# Substitutions in a nanobody against a VOC domain protein

The binder covered a surface built around a β-strand, where leucines lay among acidic and basic side chains, with a loop at one end and a helix alongside. The target was a VOC domain-containing protein from a Dehalococcoidia bacterium, or possibly one domain of it, and the binder was a 125-residue nanobody. All structures and binding outcomes described here were computed, and none was measured.

Target sequence: MEHVTVIRGINHAGFVVRDFEAAVRFYEEIVGLRVLDLLERTGASISQVVGYENAHLRIAKMAAEGEEHFLELIEYVRPTAGERASEERAIIGGSHVGFIVDDIQTVFERVVANGAIEMNPPANIGPGRWACYMQDPEGNWIEFIQQD

Starting nanobody: QVQLVESGGGSVQAGGSLRLSCAASGSLGSGWVVGWFRQAPGKEREGVAALSQSIGMTYYADSVKGRFTVSLDNAKNTVYLQMNSLKPEDTALYYCAAQAPGEYTSVGPPFMDYWGQGTQVTVSA

In silico complex, binder last:
């Protein structure tokens, strides 16, 4: 009997960034992720994968300690990334990344003091569950979630 | 082909400093990954620090962040590891390593093409 191949999980989420070095510092030093790898990709293989001729990417893979799933930060050195079409959260095709935290108030205060663009402070969204939303310095949407 | 020769190892008291040097037989310019690994007795070899000029960033193992600095002097084709605030746990054989330019470059868990023979660092309590 043949087995049907199925999806085995989410591997990562990706953000396109303009300032690669600053973005890596924000997620490492302010958010608290660990750098798993820093990559540079060129040549035919990466160009075919991303669908741009002569692509040149710088990539950071970042994760919480002990986690295999990661945030991927991508700078398009070539072609240069275009500008974001909208800053609205309620837009088709929009996305965000949520991070699990132990102390949402402390994390919120730290990230806002260090370049995140505040939308709302931590709010109760159910029994023992707190969340807050913001943009990173690049305008990418992120969420912190605490479950007591 | 490039040959890598380490120097600057030795014995030092805890809290002290050492600077390791790695002379390369050829240019280690843009596109190369260069760095340092170490292996303590009975332990697996571990990455310590690496850099790539084209990526423009440096990787450090958590155990050495804030204490060690890797750098490259292009004019001398020499890679350095400045080690400050040394601890007995830093005792190991330290290897210089390099990855040749290519379409895939990594400083995190890098694959290295060339290795030096190693230089011993011993930190006494």
């Amino acid at each position: 009997m043949e087995h049907v191949t199925v999806i085995r999980g989410i591997n990562h989420a990706g953000f396109v960034v303009r300032d690669f070095e600053a973005a890596v510092r924000f997620y490492e030093e302010i958010v608290g992720l660990r750098v798993l790898d820093l990559l540079e990709r060129t040549g035919a293989s990466i160009s075919q994968v991303v669908g741009y001729e002569n692509a040149h990417l710088r990539i950071a893979k970042m994760a919480a300690e002990g986690e295999e799933h990661f945030l991927e930060l991508i700078e398009y050195v070539r072609p240069t990334a275009g500008e974001r079409a909208s800053e609205e959260r309620a837009i088709i095709g929009g996305s965000h990344v949520g991070f699990i935290v132990d102390d949402i108030q402390t994390v919120f205060e730290r990230v806002v003091a260090n370049g995140a663009i505040e939308m709302n402070p931590p709010a109760n969204i159910g029994p023992g569950r707190w969340a807050c939303y913001m943009q990173d310095p690049e305008g990418n949407w992120i969420e912190f979630i605490q479950q007591d | 082909q490039v040959q890598l020769v380490e120097s600057g190892g030795g014995s030092v008291q805890a809290g002290g400093s050492l600077r390791l040097s790695c002379a390369a037989s050829g240019s280690l310019g843009s596109g190369w990954v260069v760095g340092w690994f170490r292996q303590a007795p009975g332990k697996e070899r571990e990455g310590v620090a690496a850099l790539s000029q084209s990526i423009g960033m440096t990787y450090y193992a958590d155990s050495v962040k804030g204490r060690f600095t890797v750098s490259l002097d292009n004019a001398k084709n020499t890679v350095y590891l400045q080690m400050n605030s040394l601890k007995p746990e830093d005792t190991a054989l330290y290897y210089c390593a390099a990855q040749a330019p290519g379409e895939y470059t990594s400083v995190g868990p890098p694959f290295m093409d060339y290795w030096g023979q190693g230089t011993q660092v011993t930190v006494s309590a």

Residues are numbered sequentially along each chain, not by an antibody scheme. At the start, the nanobody's CDR3 ran along the target from Asp37 to Gly43, while CDR2 reached from that strand to the helix bearing Phe20, Glu21 and Val24. Each round altered the incumbent, the best design so far, and was judged against it.

## Round 1: T105E

Thr105, in CDR3, formed a main-chain hydrogen bond with the backbone of target Glu40. With glutamate there, the modelled interaction became much weaker, and no reliable pose emerged. Threonine suits extended backbones, and its replacement may have loosened the pairing while bringing negative charge to an acidic strand.

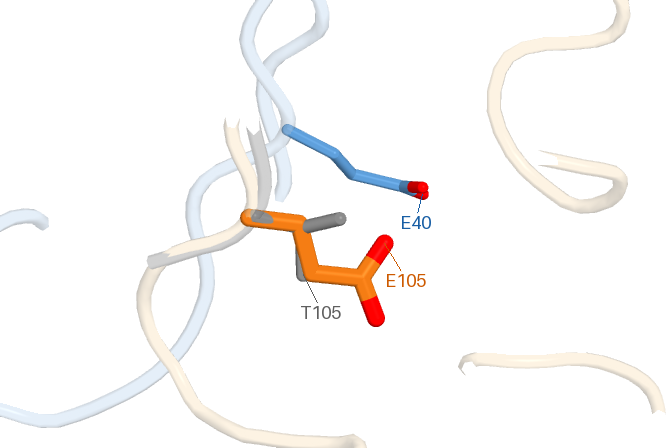
T105E beside target Glu40, with the old side chain gray, the new one orange and target residues blue. Dashes in these pictures mark polar contacts in a single prediction; only those that persist from model to model count as bonds in the text.

## Round 2: T105F

The same threonine, paired with target Glu40, was exchanged for phenylalanine. This variant was predicted to bind far worse and could not be placed with confidence. Since a neutral residue also fared badly, charge alone seemed an unlikely explanation; the site may have needed threonine's compact, β-branched shape.

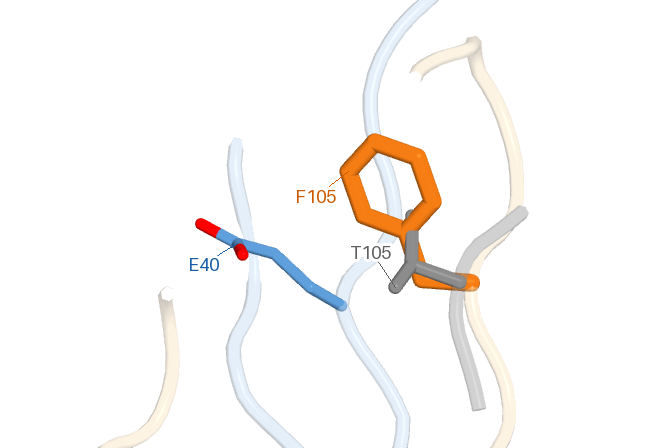
T105F shown with target Glu40.

## Round 3: E103Y

Glu103 of CDR3 lay against the target's loop at Thr42 and Gly43, hydrogen-bonding to Thr42 backbone to backbone. Tyrosine weakened the modelled interaction and left the pose uncertain. A rigid ring may have fitted this loop less well than a flexible side chain.

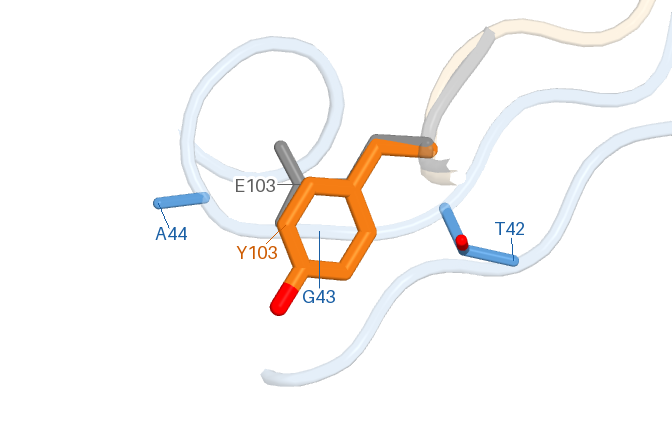
E103Y near target Thr42, Gly43 and Ala44.

## Round 4: G56Y

Tyrosine replaced Gly56 in CDR2, which only grazed target Glu21 and Arg58. Predicted binding fell sharply, with no dependable placement of the nanobody. Glycine permits turns that other residues resist, so the substitution may have distorted CDR2 or simply lacked room.

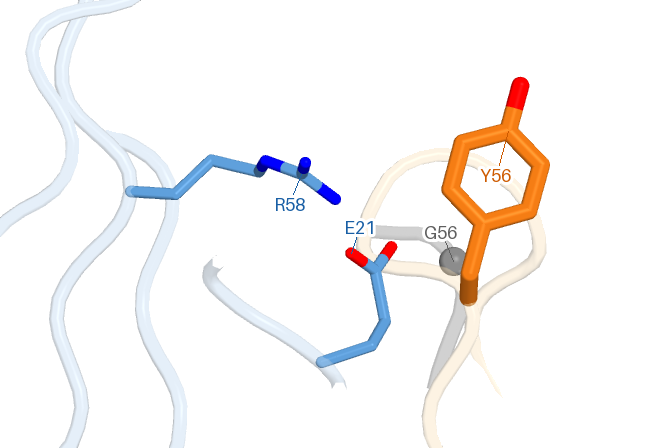
G56Y with target Glu21 and Arg58.

## Round 5: E103H

Histidine was tried in place of Glu103, the neighbour of target Thr42 and Gly43. The modelled interaction grew much weaker, and the pose was again unresolved. Histidine is smaller than tyrosine yet fared worse, so size alone did not account for the losses.

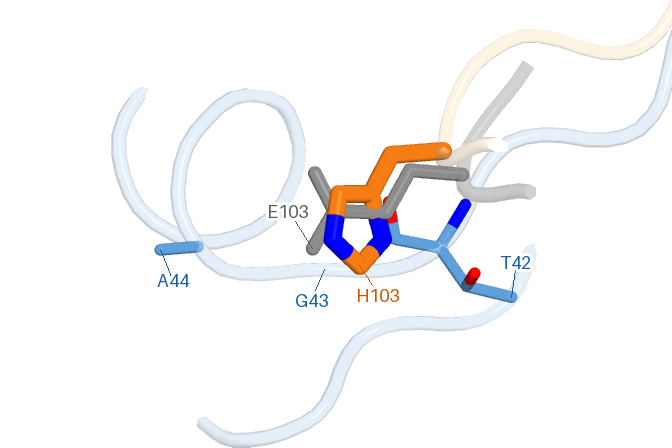
E103H beside target Thr42, Gly43 and Ala44.

## Round 6: Y104P/S106G

In CDR3, Tyr104 rested against target Leu39 and Arg41, and Ser106 hydrogen-bonded to Asp37. With proline and glycine in their places, the nanobody was predicted to bind far worse and had no trustworthy pose. The pair removed a ring and a hydroxyl and altered backbone flexibility, but their separate costs could not be told apart.

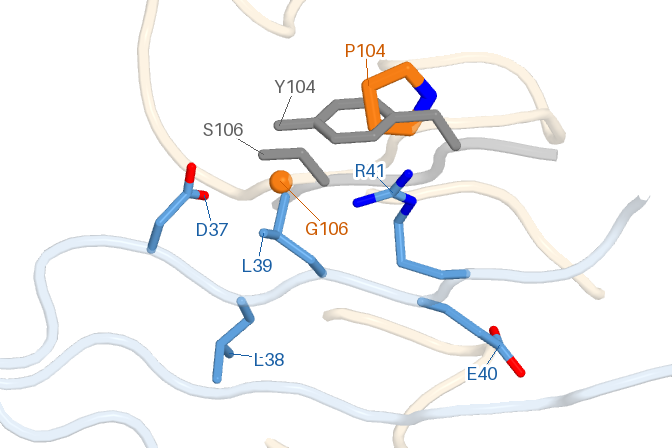
Y104P/S106G along the target strand from Asp37 to Arg41.

## Round 7: V107W

Val107 of CDR3 touched target Leu38 and shared a main-chain hydrogen bond with it. Tryptophan gave a weaker modelled interaction and no settled binding geometry. Its broad ring was probably too bulky for a place where the backbones came so close.

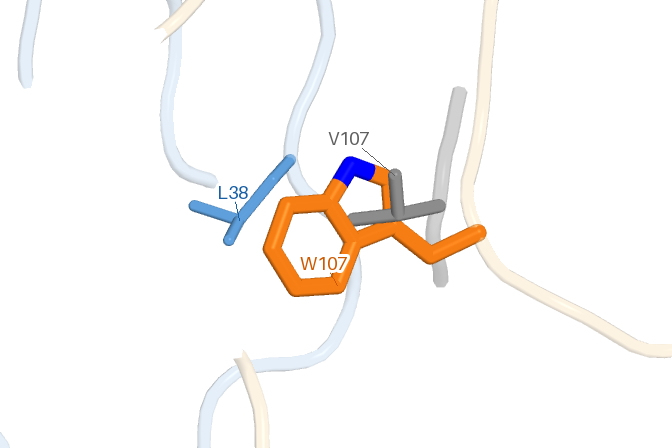
V107W next to target Leu38.

## Round 8: S52F

Ser52, in CDR2, had no persistent contact with the target and was changed to phenylalanine. The variant was predicted to bind better and became the incumbent.

The new ring lay against target Leu38, Leu39 and Glu40, probably covering nonpolar surface that serine could not reach. Binder Ile55 gave up the leucines and its backbone hydrogen bond to target Arg58, settling instead against Phe20 and Arg58. Binder Tyr59 also gained contact with target Val35, so the benefit may have extended beyond the ring itself.

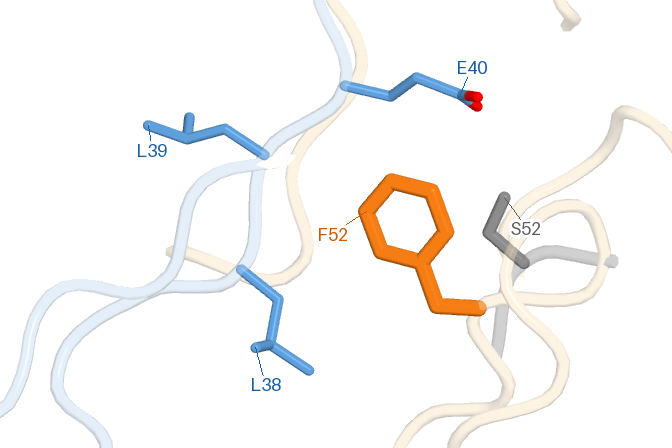
S52F with target Leu38, Leu39 and Glu40.

## Round 9: S106F

In the new incumbent, Ser106 hydrogen-bonded to target Asp37 and also touched Leu39. Phenylalanine here made the modelled interaction far weaker, and the complex could not be reliably assembled. The ring offered no hydroxyl to the aspartate and may have crowded the strand.

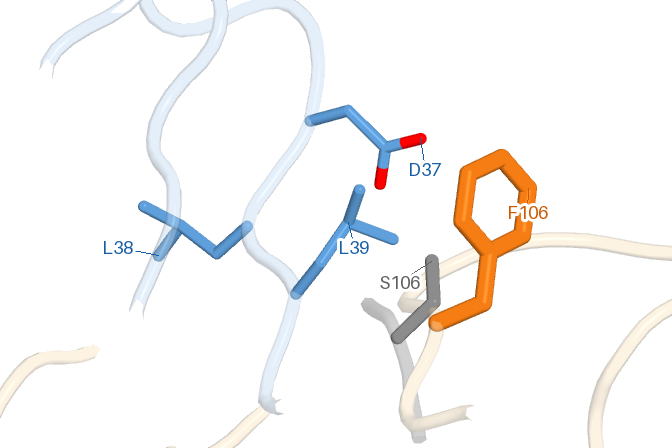
S106F near target Asp37, Leu38 and Leu39.

## Round 10: S54H

Ser54 of CDR2, a hydrogen-bond partner of target Glu40, became histidine. Much worse binding was predicted, with the nanobody's position left in doubt. Histidine can also donate a hydrogen bond, but its larger ring may not have matched the serine's geometry.

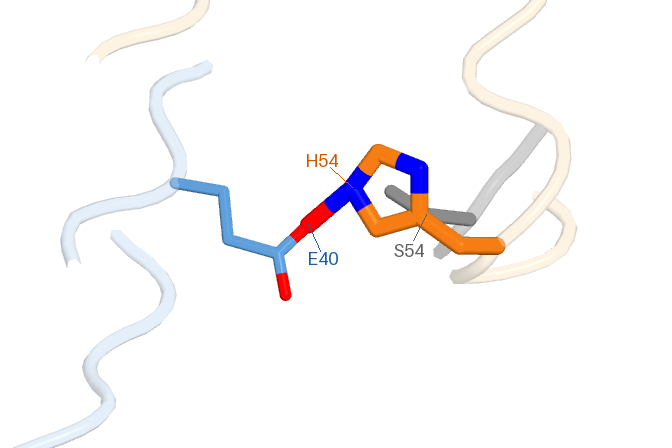
S54H beside target Glu40.

## Round 11: Y104E/V107T

Glutamate replaced Tyr104, which lay on target Leu39 and Arg41, and threonine replaced Val107, whose backbone paired with Leu38. Together they greatly weakened the modelled interaction.

Glu104 formed a salt bridge with Arg41 but no longer reached Leu39. Thr107 hydrogen-bonded to Asp37, and the pairing with Leu38 disappeared. Binder Ile55 and Tyr59 also lost their respective contacts with target Glu40 and Val35. New polar bonds apparently did not repay the lost packing and backbone pairing, though neither substitution could be blamed individually.

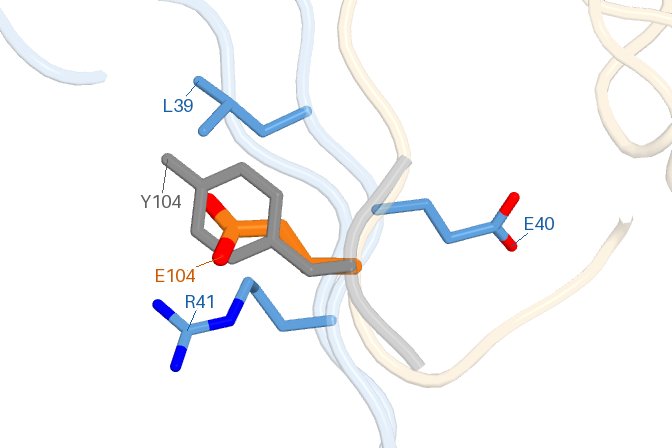
Y104E with target Leu39, Glu40 and Arg41.

## Round 12: S54A/S106M

Ser54, bonded to target Glu40, became alanine, while Ser106, bonded to Asp37 and touching Leu39, became methionine. The double variant was predicted to bind far worse, and no credible pose was found. Both hydroxyls facing acidic residues were gone, a plausible cause, although the added bulk of methionine could also have contributed.

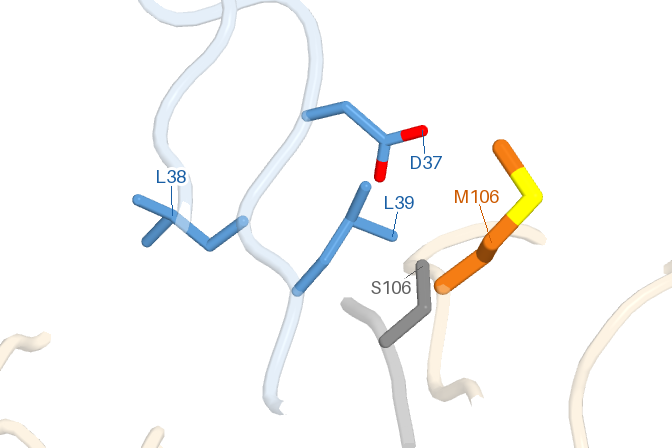
S106M beside target Asp37, Leu38 and Leu39.

## Round 13: F52Y

Tyrosine added a hydroxyl to Phe52, the ring lying over target Leu38, Leu39 and Glu40. The modelled interaction became much weaker.

Tyr52 kept those contacts and even hydrogen-bonded to the backbone of Glu40. However, binder Val107 lost its main-chain bond to Leu38, and Ile55 lost contact with Glu40. Accommodating the hydroxyl may have disturbed the neighbouring fit by more than the new bond was worth.

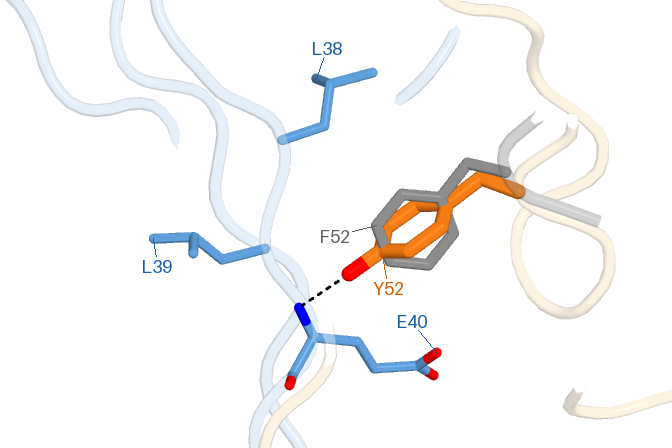
F52Y with target Leu38, Leu39 and Glu40.

## Round 14: E103R

Arginine reversed the charge of Glu103, still set against target Thr42 and Gly43. Predicted binding dropped steeply, and the pose was unreliable. Tyrosine, histidine and arginine had all removed a negative charge near target Arg41, which may have mattered. No salt bridge had been seen there, however, so the contacts left the cause open.

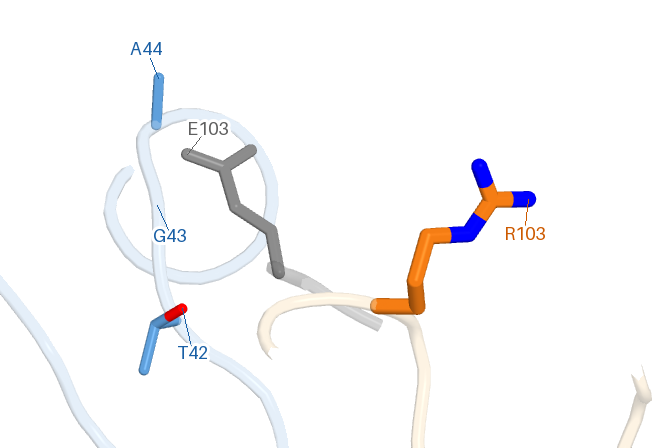
E103R, laid onto the earlier design's pose, near target Thr42, Gly43 and Ala44.

## Round 15: V107I/P109A

Isoleucine replaced Val107, the backbone partner of target Leu38, and alanine replaced Pro109, a CDR3 residue with no lasting target contact. The modelled interaction strengthened, and both substitutions were carried forward.

Ile107 preserved the main-chain bond and lay against Asp37 and Leu38, while Ala109 remained out of steady contact. Isoleucine may have extended the packing without tryptophan's bulk, or losing proline may have relaxed the loop. The round did not separate these possibilities.

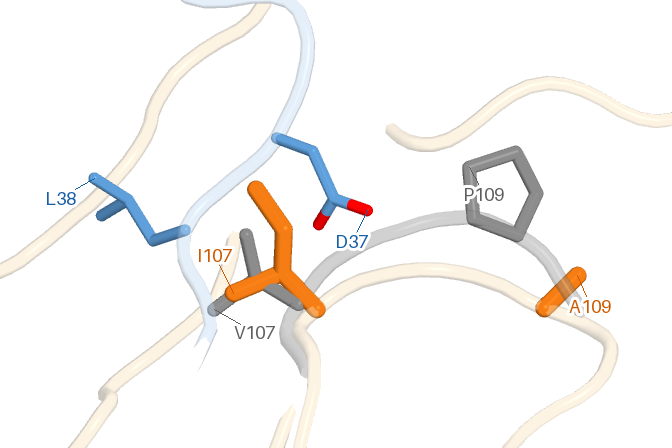
V107I/P109A with target Asp37 and Leu38.

## Round 16: G108R

Gly108 of CDR3, by now only brushing target Asp37, was changed to arginine. Better binding was predicted, and the variant took over as incumbent. Arg108 rested against Asp37 without a salt bridge being seen, which suggested that the gain came from adding a side chain to cover this surface.

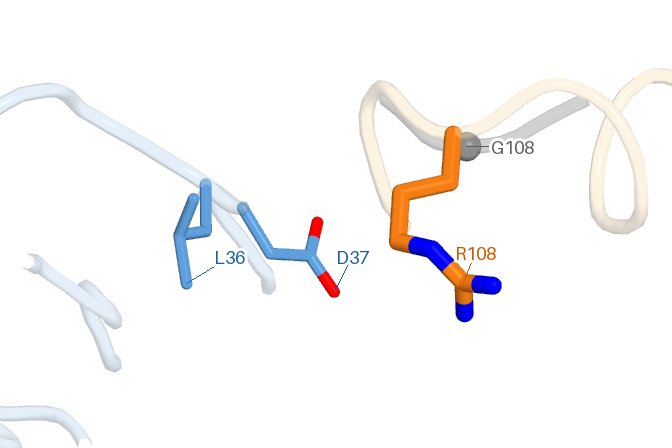
G108R near target Leu36 and Asp37.

## Round 17: M57N/E103Q

Asparagine replaced Met57 of CDR2, which spanned target Phe20, Glu21 and Val24, and glutamine replaced Glu103 at Thr42 and Gly43. The modelled interaction was far weaker.

Gln103 retained the glutamate's contacts, whereas Asn57 touched only Glu21. Binder Ile55 lost contact with target Glu40, and easing a like-charge approach between binder Asp62 and target Glu28 did not compensate. Uncovering the helix's nonpolar patch was a likely cost, but the lost charge at position 103 could also have counted.

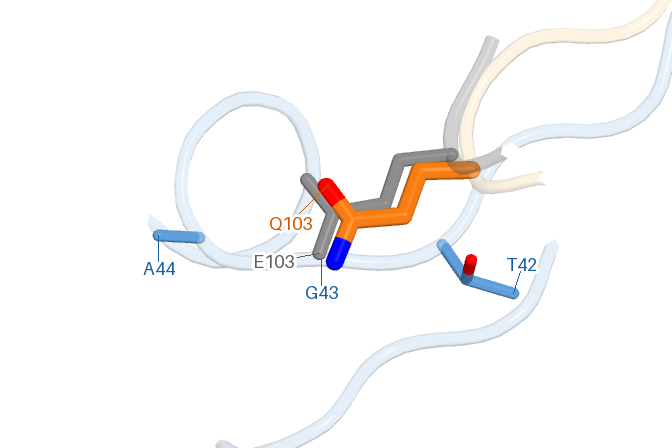
E103Q beside target Thr42, Gly43 and Ala44.

## Round 18: R108L

Leucine was substituted for Arg108, which lay against target Asp37. Predicted binding was essentially unchanged, and the incumbent kept its arginine. Leu108 made the same contact, supporting the inference that packing mattered more here than positive charge.

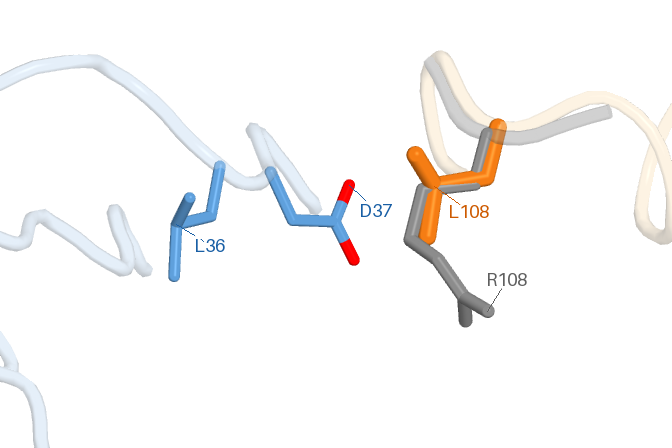
R108L with target Leu36 and Asp37.

## The resulting design

The best design overall carried S52F/V107I/G108R/P109A. It was predicted to bind far better than the starting nanobody, and its interface was modelled with confidence.

Final nanobody: QVQLVESGGGSVQAGGSLRLSCAASGSLGSGWVVGWFRQAPGKEREGVAALFQSIGMTYYADSVKGRFTVSLDNAKNTVYLQMNSLKPEDTALYYCAAQAPGEYTSIRAPFMDYWGQGTQVTVSA

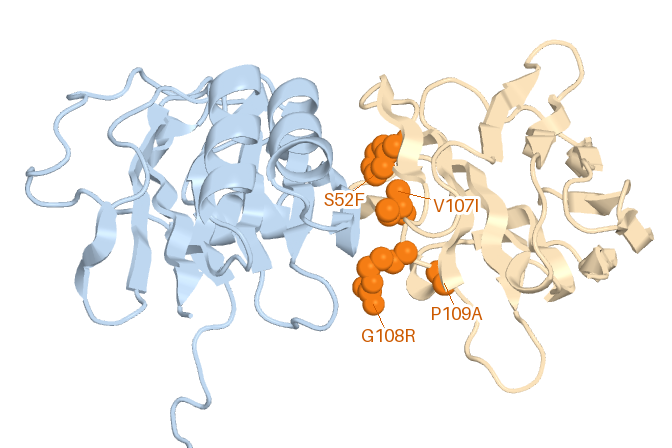
The whole final complex, with the target pale blue, the binder pale orange and the side chains that differ from the start as orange spheres.

## What the predictions favored

The predictions favored a CDR3 that followed the target's strand and loop, with binder residues 103, 105 and 107 pairing through their backbones with Thr42, Glu40 and Leu38. Glutamate was preferred at 103, compact threonine at 105 and a branched aliphatic residue at 107. Serines at 54 and 106 supplied small hydrogen-bond donors to target Glu40 and Asp37, and Gly56 was better kept than enlarged to tyrosine.

Around that core, the favored designs covered nonpolar surface. Binder Phe52 lay over target Leu38 and Leu39, Ile55 and Met57 over the helix at Phe20, and Tyr104 against Leu39 and Arg41, although Met57 and Tyr104 were only changed in pairs. At 108, arginine and leucine served about equally against Asp37.

The predictions disfavored rings at binder positions 54, 56, 103 and 105 to 107, as well as a hydroxyl on the ring at 52. They also argued against accepting a new hydrogen bond or salt bridge at the expense of existing packing and backbone pairing.